A minibinder for an HxlR-type protein from Bordetella

A proline in a loop, flanked by a valine and a second proline, marks one end of this binding site, making an oily patch on a surface otherwise rich in arginine. The target is the HTH hxlR-type domain-containing protein from Bordetella genomosp. 10, and the binder is a 69-residue helical minibinder. All structures and changes in binding here come from computation, not experiment.

Target sequence: MRKIQQNVSREPVALLCDSEEAKVVREFMAKVGDKWTIMVVVLLGRRPTHRARFSELQKLVTGISQRMLSTTLRALERDGFVLREVFPEVPPRVEYELTARGLSLLEPLHNLVAWIGDNWESIKKSRELFDQRPRGVGSDR

Starting binder: MTEEEEDEIIDFLEERVMEFIKQLSGEDAELIYETFLDYVAAGVYDSIEEKLKKYDPEELAEVFKREVQ

Predicted complex (target, then binder):
């Protein structure tokens, strides 16, 4: 016997409404919202093998210092988004690779970046118009 | 040792590396710096410090060319 199926899409907004779920989302967004974190994940994902040496990443992420890259990669490793592999050569070779969890983050991030690219000129226009408005609501002062 | 203390030691070591290589050619300077980064990433930055004491910049570039390539 066949029942009527409900078309239920995933409700991402529900994750933002519950206070406990909202705390988890806010904590994660604070970590991912760091510009270096997003850039490192995206650039690793663009590599054919999704892996790179530390020095390659520093070259690719324009303007990042050694300390900031190290801190970023350590945080990504701690949260399970990258795997650090040390090859016992002399000198050592150290590579970072996106884990399955790290790979799963690429599509949401790519969609966000694409949306920003599609909307940024419109957003800038809105900012210009807002910044040109007189101060004070409904008054000549 | 805390992560902050280790980071400060590595920052100081990085400054020493930058001073060490400042008169080298671009490729040799780059090789030493990138090798330093690999030592740091591997957690064995003490090993690069010993090499900085043992070799002058041109010698170290040659050592790393042999070892890396």
């Amino acid at each position: 016997m066949r029942k009527i199926q409900q078309n239920v899409s995933r409700e991402p907004v529900a994750l933002l409404c519950d206070s406990e779920e909202a705390k988890v989302v806010r904590e994660f967004m604070a970590k991912v919202g760091d510009k270096w974190t997003i850039m490192v994940v995206v650039l690793l994902g663009r590599r054919p093998t999704h892996r790179a040496r530390f020095s390659e990443l520093q070259k690719l992420v324009t303007g990042i210092s050694q300390r900031m890259l190290s801190t970023t990669l350590r945080a990504l490793e701690r949260d399970g988004f990258v795997l650090r592999e040390v090859f016992p050569e002399v000198p050592p070779r150290v590579e970072y690779e996106l884990t399955a969890r790290g790979l799963s983050l690429l599509e949401p991030l790519h969609n966000l970046v694409a949306w920003i690219g599609d909307n940024w000129e419109s957003i800038k226009k809105s900012r210009e118009l807002f910044d040109q408005r007189p101060r004070g609501v409904g008054s000549d002062r | 040792m805390t992560e902050e203390e280790e980071d400060e030691i590595i920052d100081f070591l990085e400054e020493r590396v930058m001073e060490f290589i400042k008169q080298l050619s671009g490729e040799d300077a780059e090789l030493i710096y990138e090798t330093f980064l690999d030592y740091v990433a591997a957690g064995v930055y003490d090993s690069i410090e010993e090499k900085l004491k043992k070799y002058d910049p041109e010698e170290l570039a040659e050592v790393f060319k042999r070892e890396v390539q």

At the start, the binder's first helix sets acidic side chains against the target's Arg67 and Arg74. Its second helix runs past target Phe54 to the loop holding Val90, Pro91 and Pro92, which its fourth helix also reaches. Every swap is made in the binder, and each mutant is built from and compared with the running best, initially the starting design.

1. With proline in place of Glu3 and aspartate in place of Glu14, the mutant ranks worse. Glu3 forms a salt bridge with target Arg74, and Glu14 a hydrogen bond with target Gln66. Proline has no charge and aspartate has less reach, so either could be responsible, but the mutant's placement is too uncertain to tell.

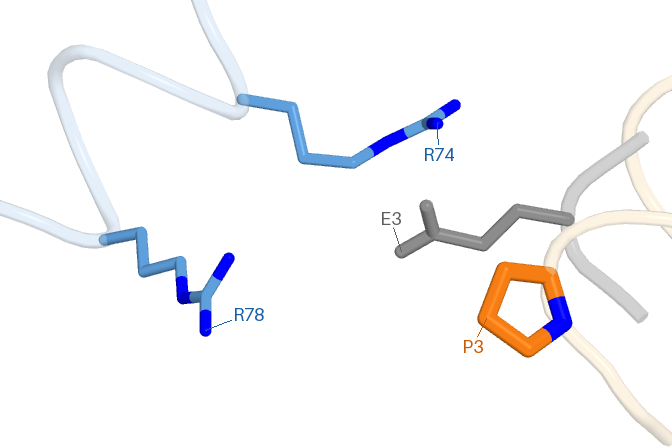
Proline in place of Glu3 near target Arg74 and Arg78, with the old side chain gray, the new one orange and target residues blue. Dashes in these pictures mark polar contacts in a single prediction; the description keeps to bonds found in a majority of the models.

2. Glycine in place of Ile10 ranks far better and becomes the running best. Both residues only graze target Gln66, and the differences appear on the second helix. Binder Asp38 gains a hydrogen bond to target Ser55 and binder Val40 settles against Gln66, while binder Glu34 stops packing on Ser55. Glycine usually destabilizes a helix, but shedding a bulky side chain may let this binder seat more comfortably.

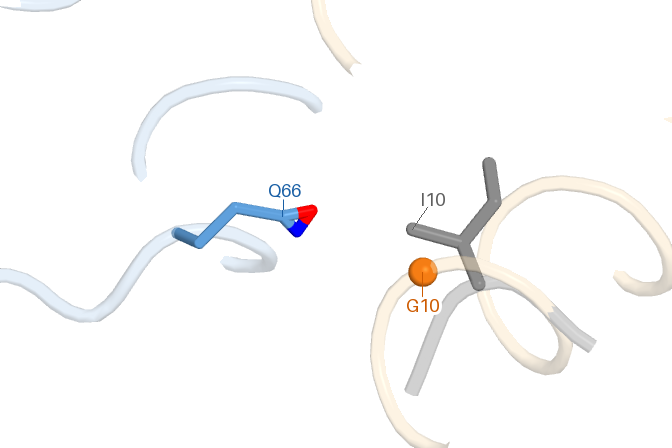
Glycine in place of Ile10, beside target Gln66.

3. Lysine in place of Tyr39, together with alanine in place of Glu67, ranks far worse. Tyr39 lies against target Pro91 and Pro92, and Glu67 against target Val90. Aromatic rings pair well with proline, so losing the tyrosine is a plausible cause, though alanine also offers less surface. The mutant has no reliable pose, and the swaps cannot be separated.

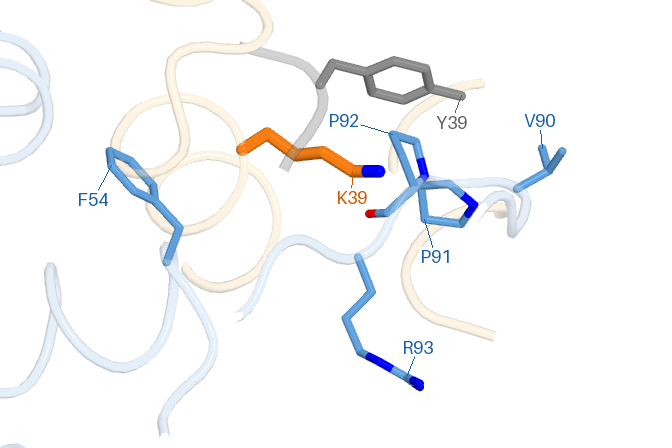
Lysine in place of Tyr39, overlaid on the earlier design's pose near target Val90, Pro91 and Pro92.

4. Putting glutamate in place of Leu37 and isoleucine in place of Asp38 gives a mutant that ranks far worse. Leu37 nestles among target Phe54, Ser55, Gln58 and Gln66, while Asp38 pairs with target Arg53 and hydrogen-bonds to Ser55. The swaps put charge where there was oily packing and hydrocarbon where there were polar bonds. Either mismatch could explain why no dependable complex emerges.

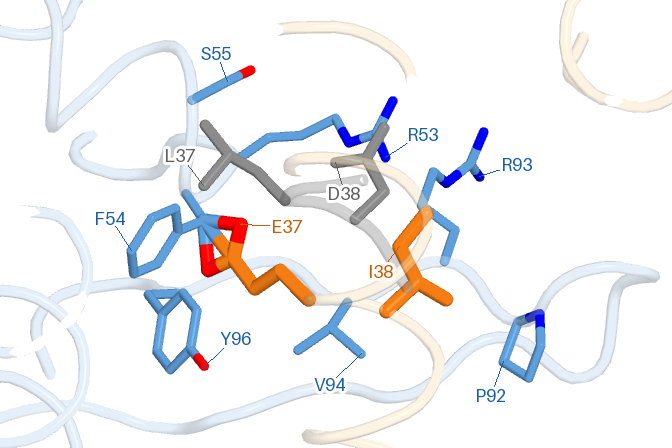
Glutamate in place of Leu37 and isoleucine in place of Asp38, near target Arg53, Phe54 and Ser55.

5. Alanine in place of Val44 and leucine in place of Val68 together rank better. Position 44, in a loop, has no lasting target contact either way. Leu68 packs on target Pro91 as the valine did, binder Phe64 and Glu67 join it there, and binder Asp38 adds a hydrogen bond to the backbone of target Ser55. A fuller enclosure of the proline may explain the gain, though neither swap can claim it alone. Both join Gly10 in the running best.

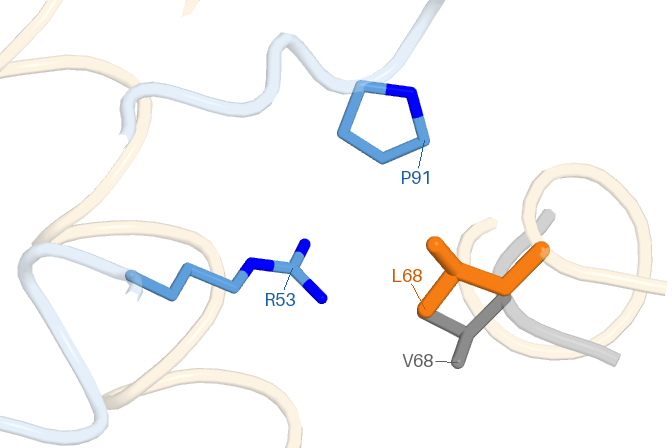
Leucine in place of Val68, with target Arg53 and Pro91.

6. The mutant with proline in place of Glu3 and phenylalanine in place of Lys51 ranks worse. Glu3 by now bridges to both Arg74 and Arg78 of the target. Proline keeps only the packing on Arg74, although binder Glu6 picks up a salt bridge there. Position 51 stays off the interface, yet three contacts disappear: binder Asp38 to the target's Ser55 backbone, binder Phe64 to target Pro91, and binder Glu67 to target Val90.

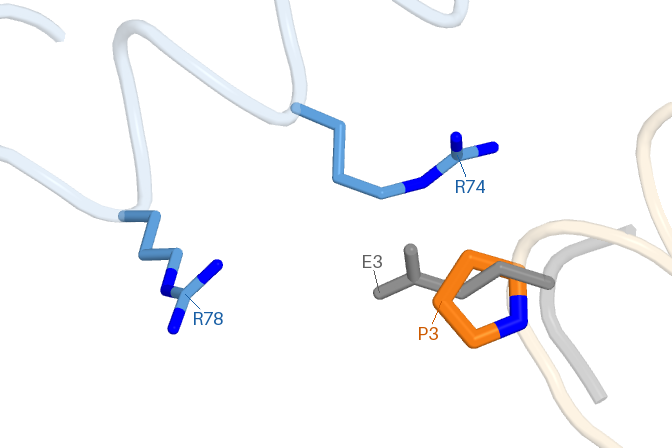
Proline in place of Glu3, beside target Arg74 and Arg78.

7. Glutamate in place of Asp46 ranks about the same, so the running best stands. Neither side chain, on the third helix, holds a contact with the target. The swap keeps the charge and adds one carbon, which this position appears to tolerate.

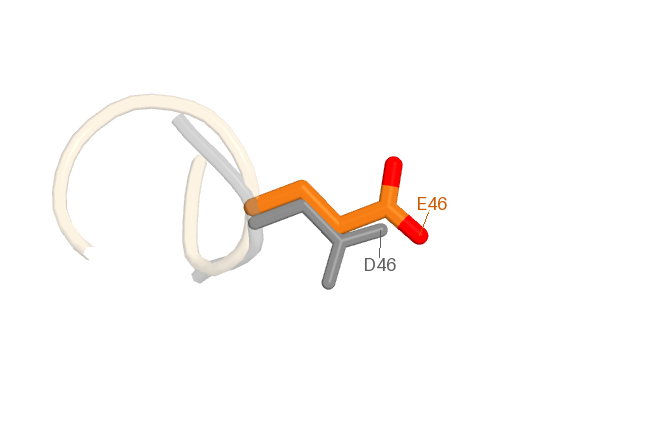
Glutamate in place of Asp46, with no target residue close enough to draw.

8. With phenylalanine in place of Glu6 and methionine in place of Glu67, the design ranks far worse. Position 6 has no regular partner before or after, and methionine covers target Val90 and Pro91 just as glutamate does. Binder Phe64 leaves Pro91, however, and binder Asp38 loses its bond to the target's Ser55 backbone. Removing two negative charges may weaken attraction to this basic site, but the contacts do not single out either swap.

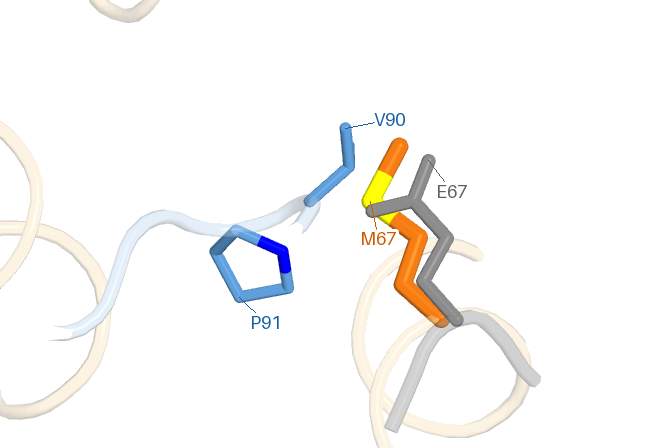
Methionine in place of Glu67, against target Val90 and Pro91.

9. On its own, phenylalanine in place of Lys51 ranks far worse. Neither residue engages the target, but binder Phe64 and Glu67 both come away from target Pro91, and Asp38 again loses its backbone bond. The effect seems indirect, perhaps a shift in how the binder's helices pack. The contacts do not explain why the same swap costs less alongside Pro3 in mutant 6.

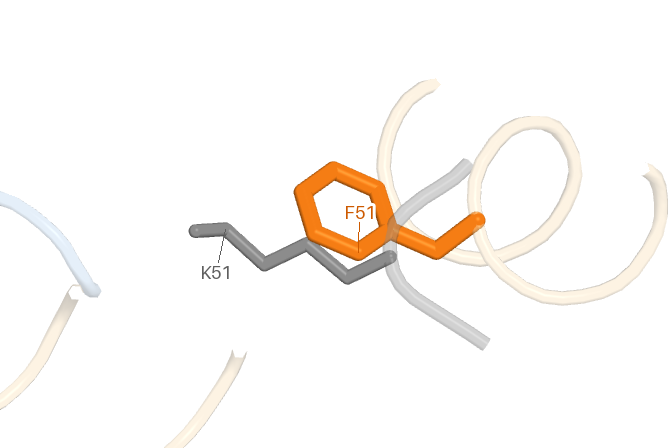
Phenylalanine in place of Lys51, with no target residue within drawing range.

10. Lysine in place of Leu37 ranks far worse. The leucine's snug fit against target Phe54 and its neighbors gives way to a binder with no clear placement. As with the glutamate in mutant 4, a charged group probably suits this sheltered spot poorly, and a positive one may also be repelled by the basic surroundings.

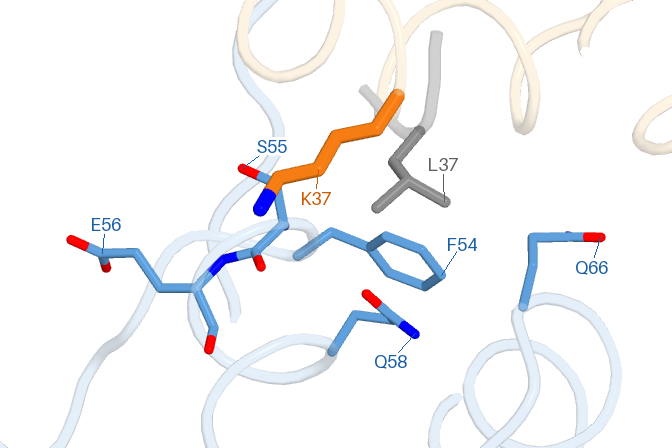
Lysine in place of Leu37, overlaid on the earlier design's pose near target Phe54, Ser55, Gln58 and Gln66.

11. A mutant carrying aspartate in place of Leu68 ranks worse. Leucine rests on target Pro91, whereas aspartate finds no stable partner. Binder Phe64 also leaves the proline, and binder Asp38 drops its backbone bond to target Ser55. Valine and leucine both hold the Pro91 contact, suggesting that this position needs a nonpolar side chain.

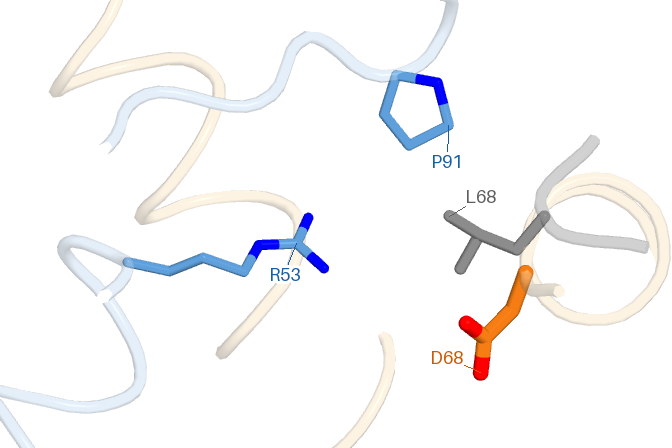
Aspartate in place of Leu68, near target Arg53 and Pro91.

12. Tyrosine in place of Ala42 ranks far worse. Alanine's methyl group sits directly against target Pro92, and with tyrosine the predicted complex becomes unreliable. However well aromatic rings suit proline in general, there is probably no room for one here.

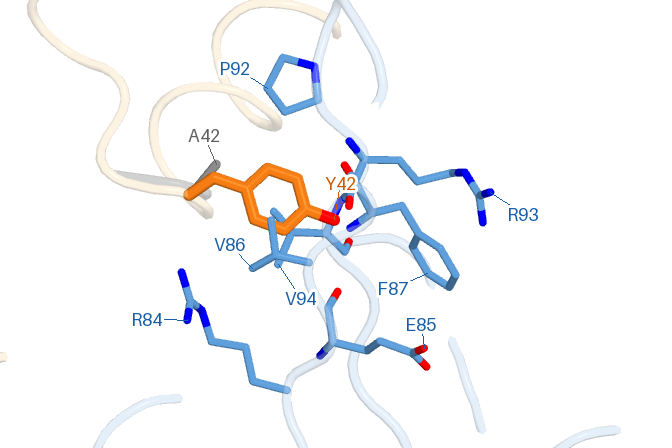
Tyrosine in place of Ala42, overlaid on the earlier design's pose near target Val86, Pro92 and Val94.

13. With asparagine in place of Glu8, the design ranks no differently, and the swap is not kept. Glutamate only brushes target Arg67, while asparagine hydrogen-bonds to it. The new bond may simply offset the loss of a negative charge near the arginine.

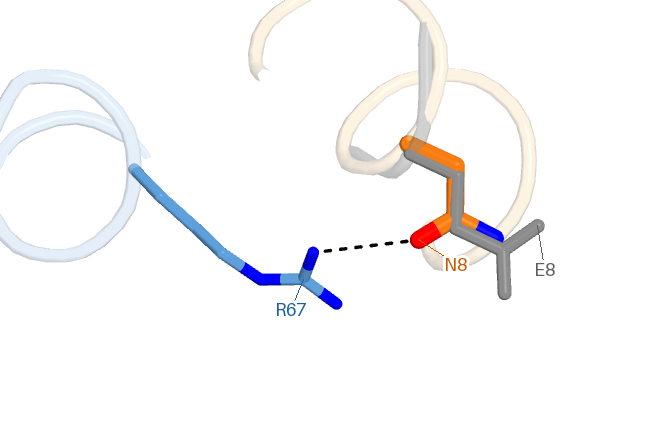
Asparagine in place of Glu8, beside target Arg67.

14. Combining proline in place of Glu3 with phenylalanine in place of Glu6 ranks worse. Proline still touches target Arg74, but the salt bridges to Arg74 and Arg78 are gone, and phenylalanine adds no lasting contact. The lost bridges are a likely cost, although Phe6, also present in mutant 8, may share the blame.

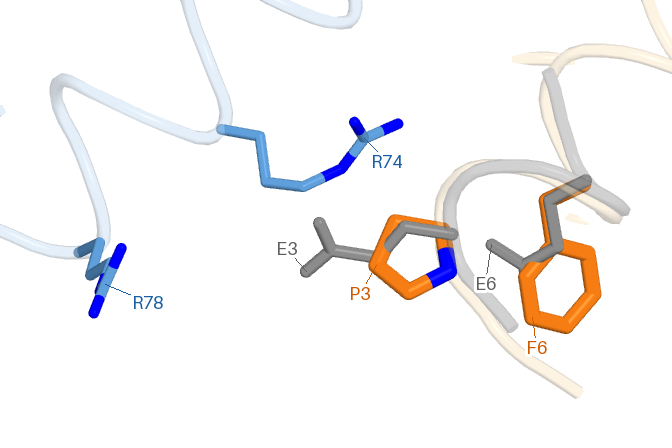
Proline in place of Glu3 and phenylalanine in place of Glu6, near target Arg74 and Arg78.

15. Proline in place of Glu3 and aspartate in place of Glu14, now on the current running best, rank far worse. Proline gives up both salt bridges and scarcely reaches target Arg74, while aspartate loses Glu14's faint touch on target Gln66. Every mutant with Pro3 so far falls behind, which suggests the glutamate matters, though none tests that swap alone.

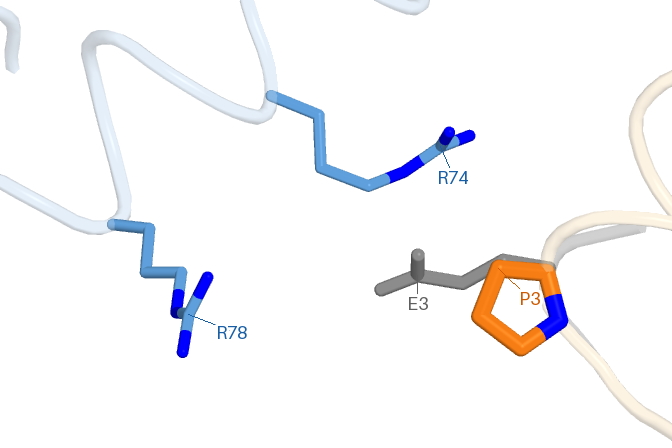
Proline in place of Glu3, shown with target Arg74 and Arg78.

16. Alanine in place of Leu37 ranks worse. It keeps contact with target Phe54 but no longer reaches Ser55, Gln58 or Gln66, and a new hydrogen bond from binder Tyr33 to Gln58 does not make up the difference. The penalty is milder than for lysine, suggesting that underfilling this spot costs less than putting a charge in it.

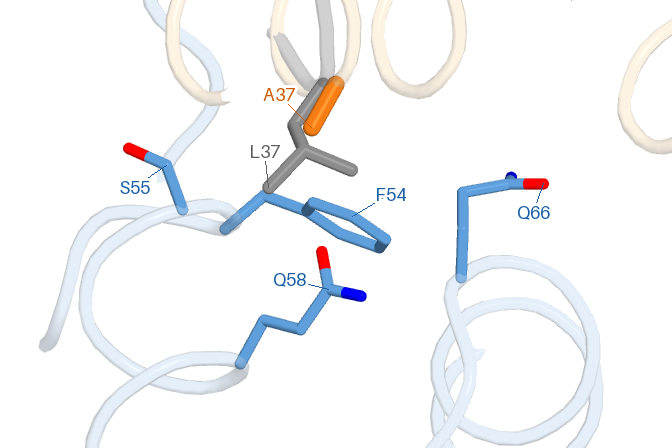
Alanine in place of Leu37, among target Phe54, Ser55, Gln58 and Gln66.

The best design overall is mutant 5, carrying Gly10, Ala44 and Leu68. It ranks far better than the start, and its interface is predicted with confidence.

Final binder: MTEEEEDEIGDFLEERVMEFIKQLSGEDAELIYETFLDYVAAGAYDSIEEKLKKYDPEELAEVFKRELQ

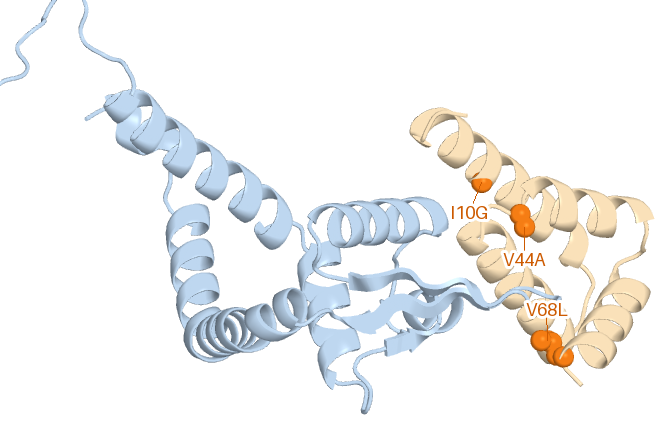
The whole final complex, with the target pale blue, the binder pale orange and side chains that differ from the start as orange spheres.

The predictions favor a binder that combines close nonpolar packing with well-placed acids. Leucine at binder position 37 fills the space beside target Phe54, and Asp38 engages target Arg53 and Ser55. Binder Thr35, Tyr39, Phe64, Glu67 and Leu68 surround target Pro91. Small side chains fit the close approaches, with binder Ala41 against target Phe54 and Val94 and binder Ala42 against target Pro92, and glycine is preferred to isoleucine at binder position 10.

The binder's Glu3, Asp7 and Asp11 meet the target's Arg67, Arg74 and Arg78, and its Glu30 and Glu34 meet target Lys59, though none of these acids is tested singly. On the binder, the predictions argue against charge or a much smaller residue at 37, a bulky ring at 42, aspartate at 68 and, more tentatively, proline at 3. They also disfavor phenylalanine at 51, even though that position makes no steady contact with the target.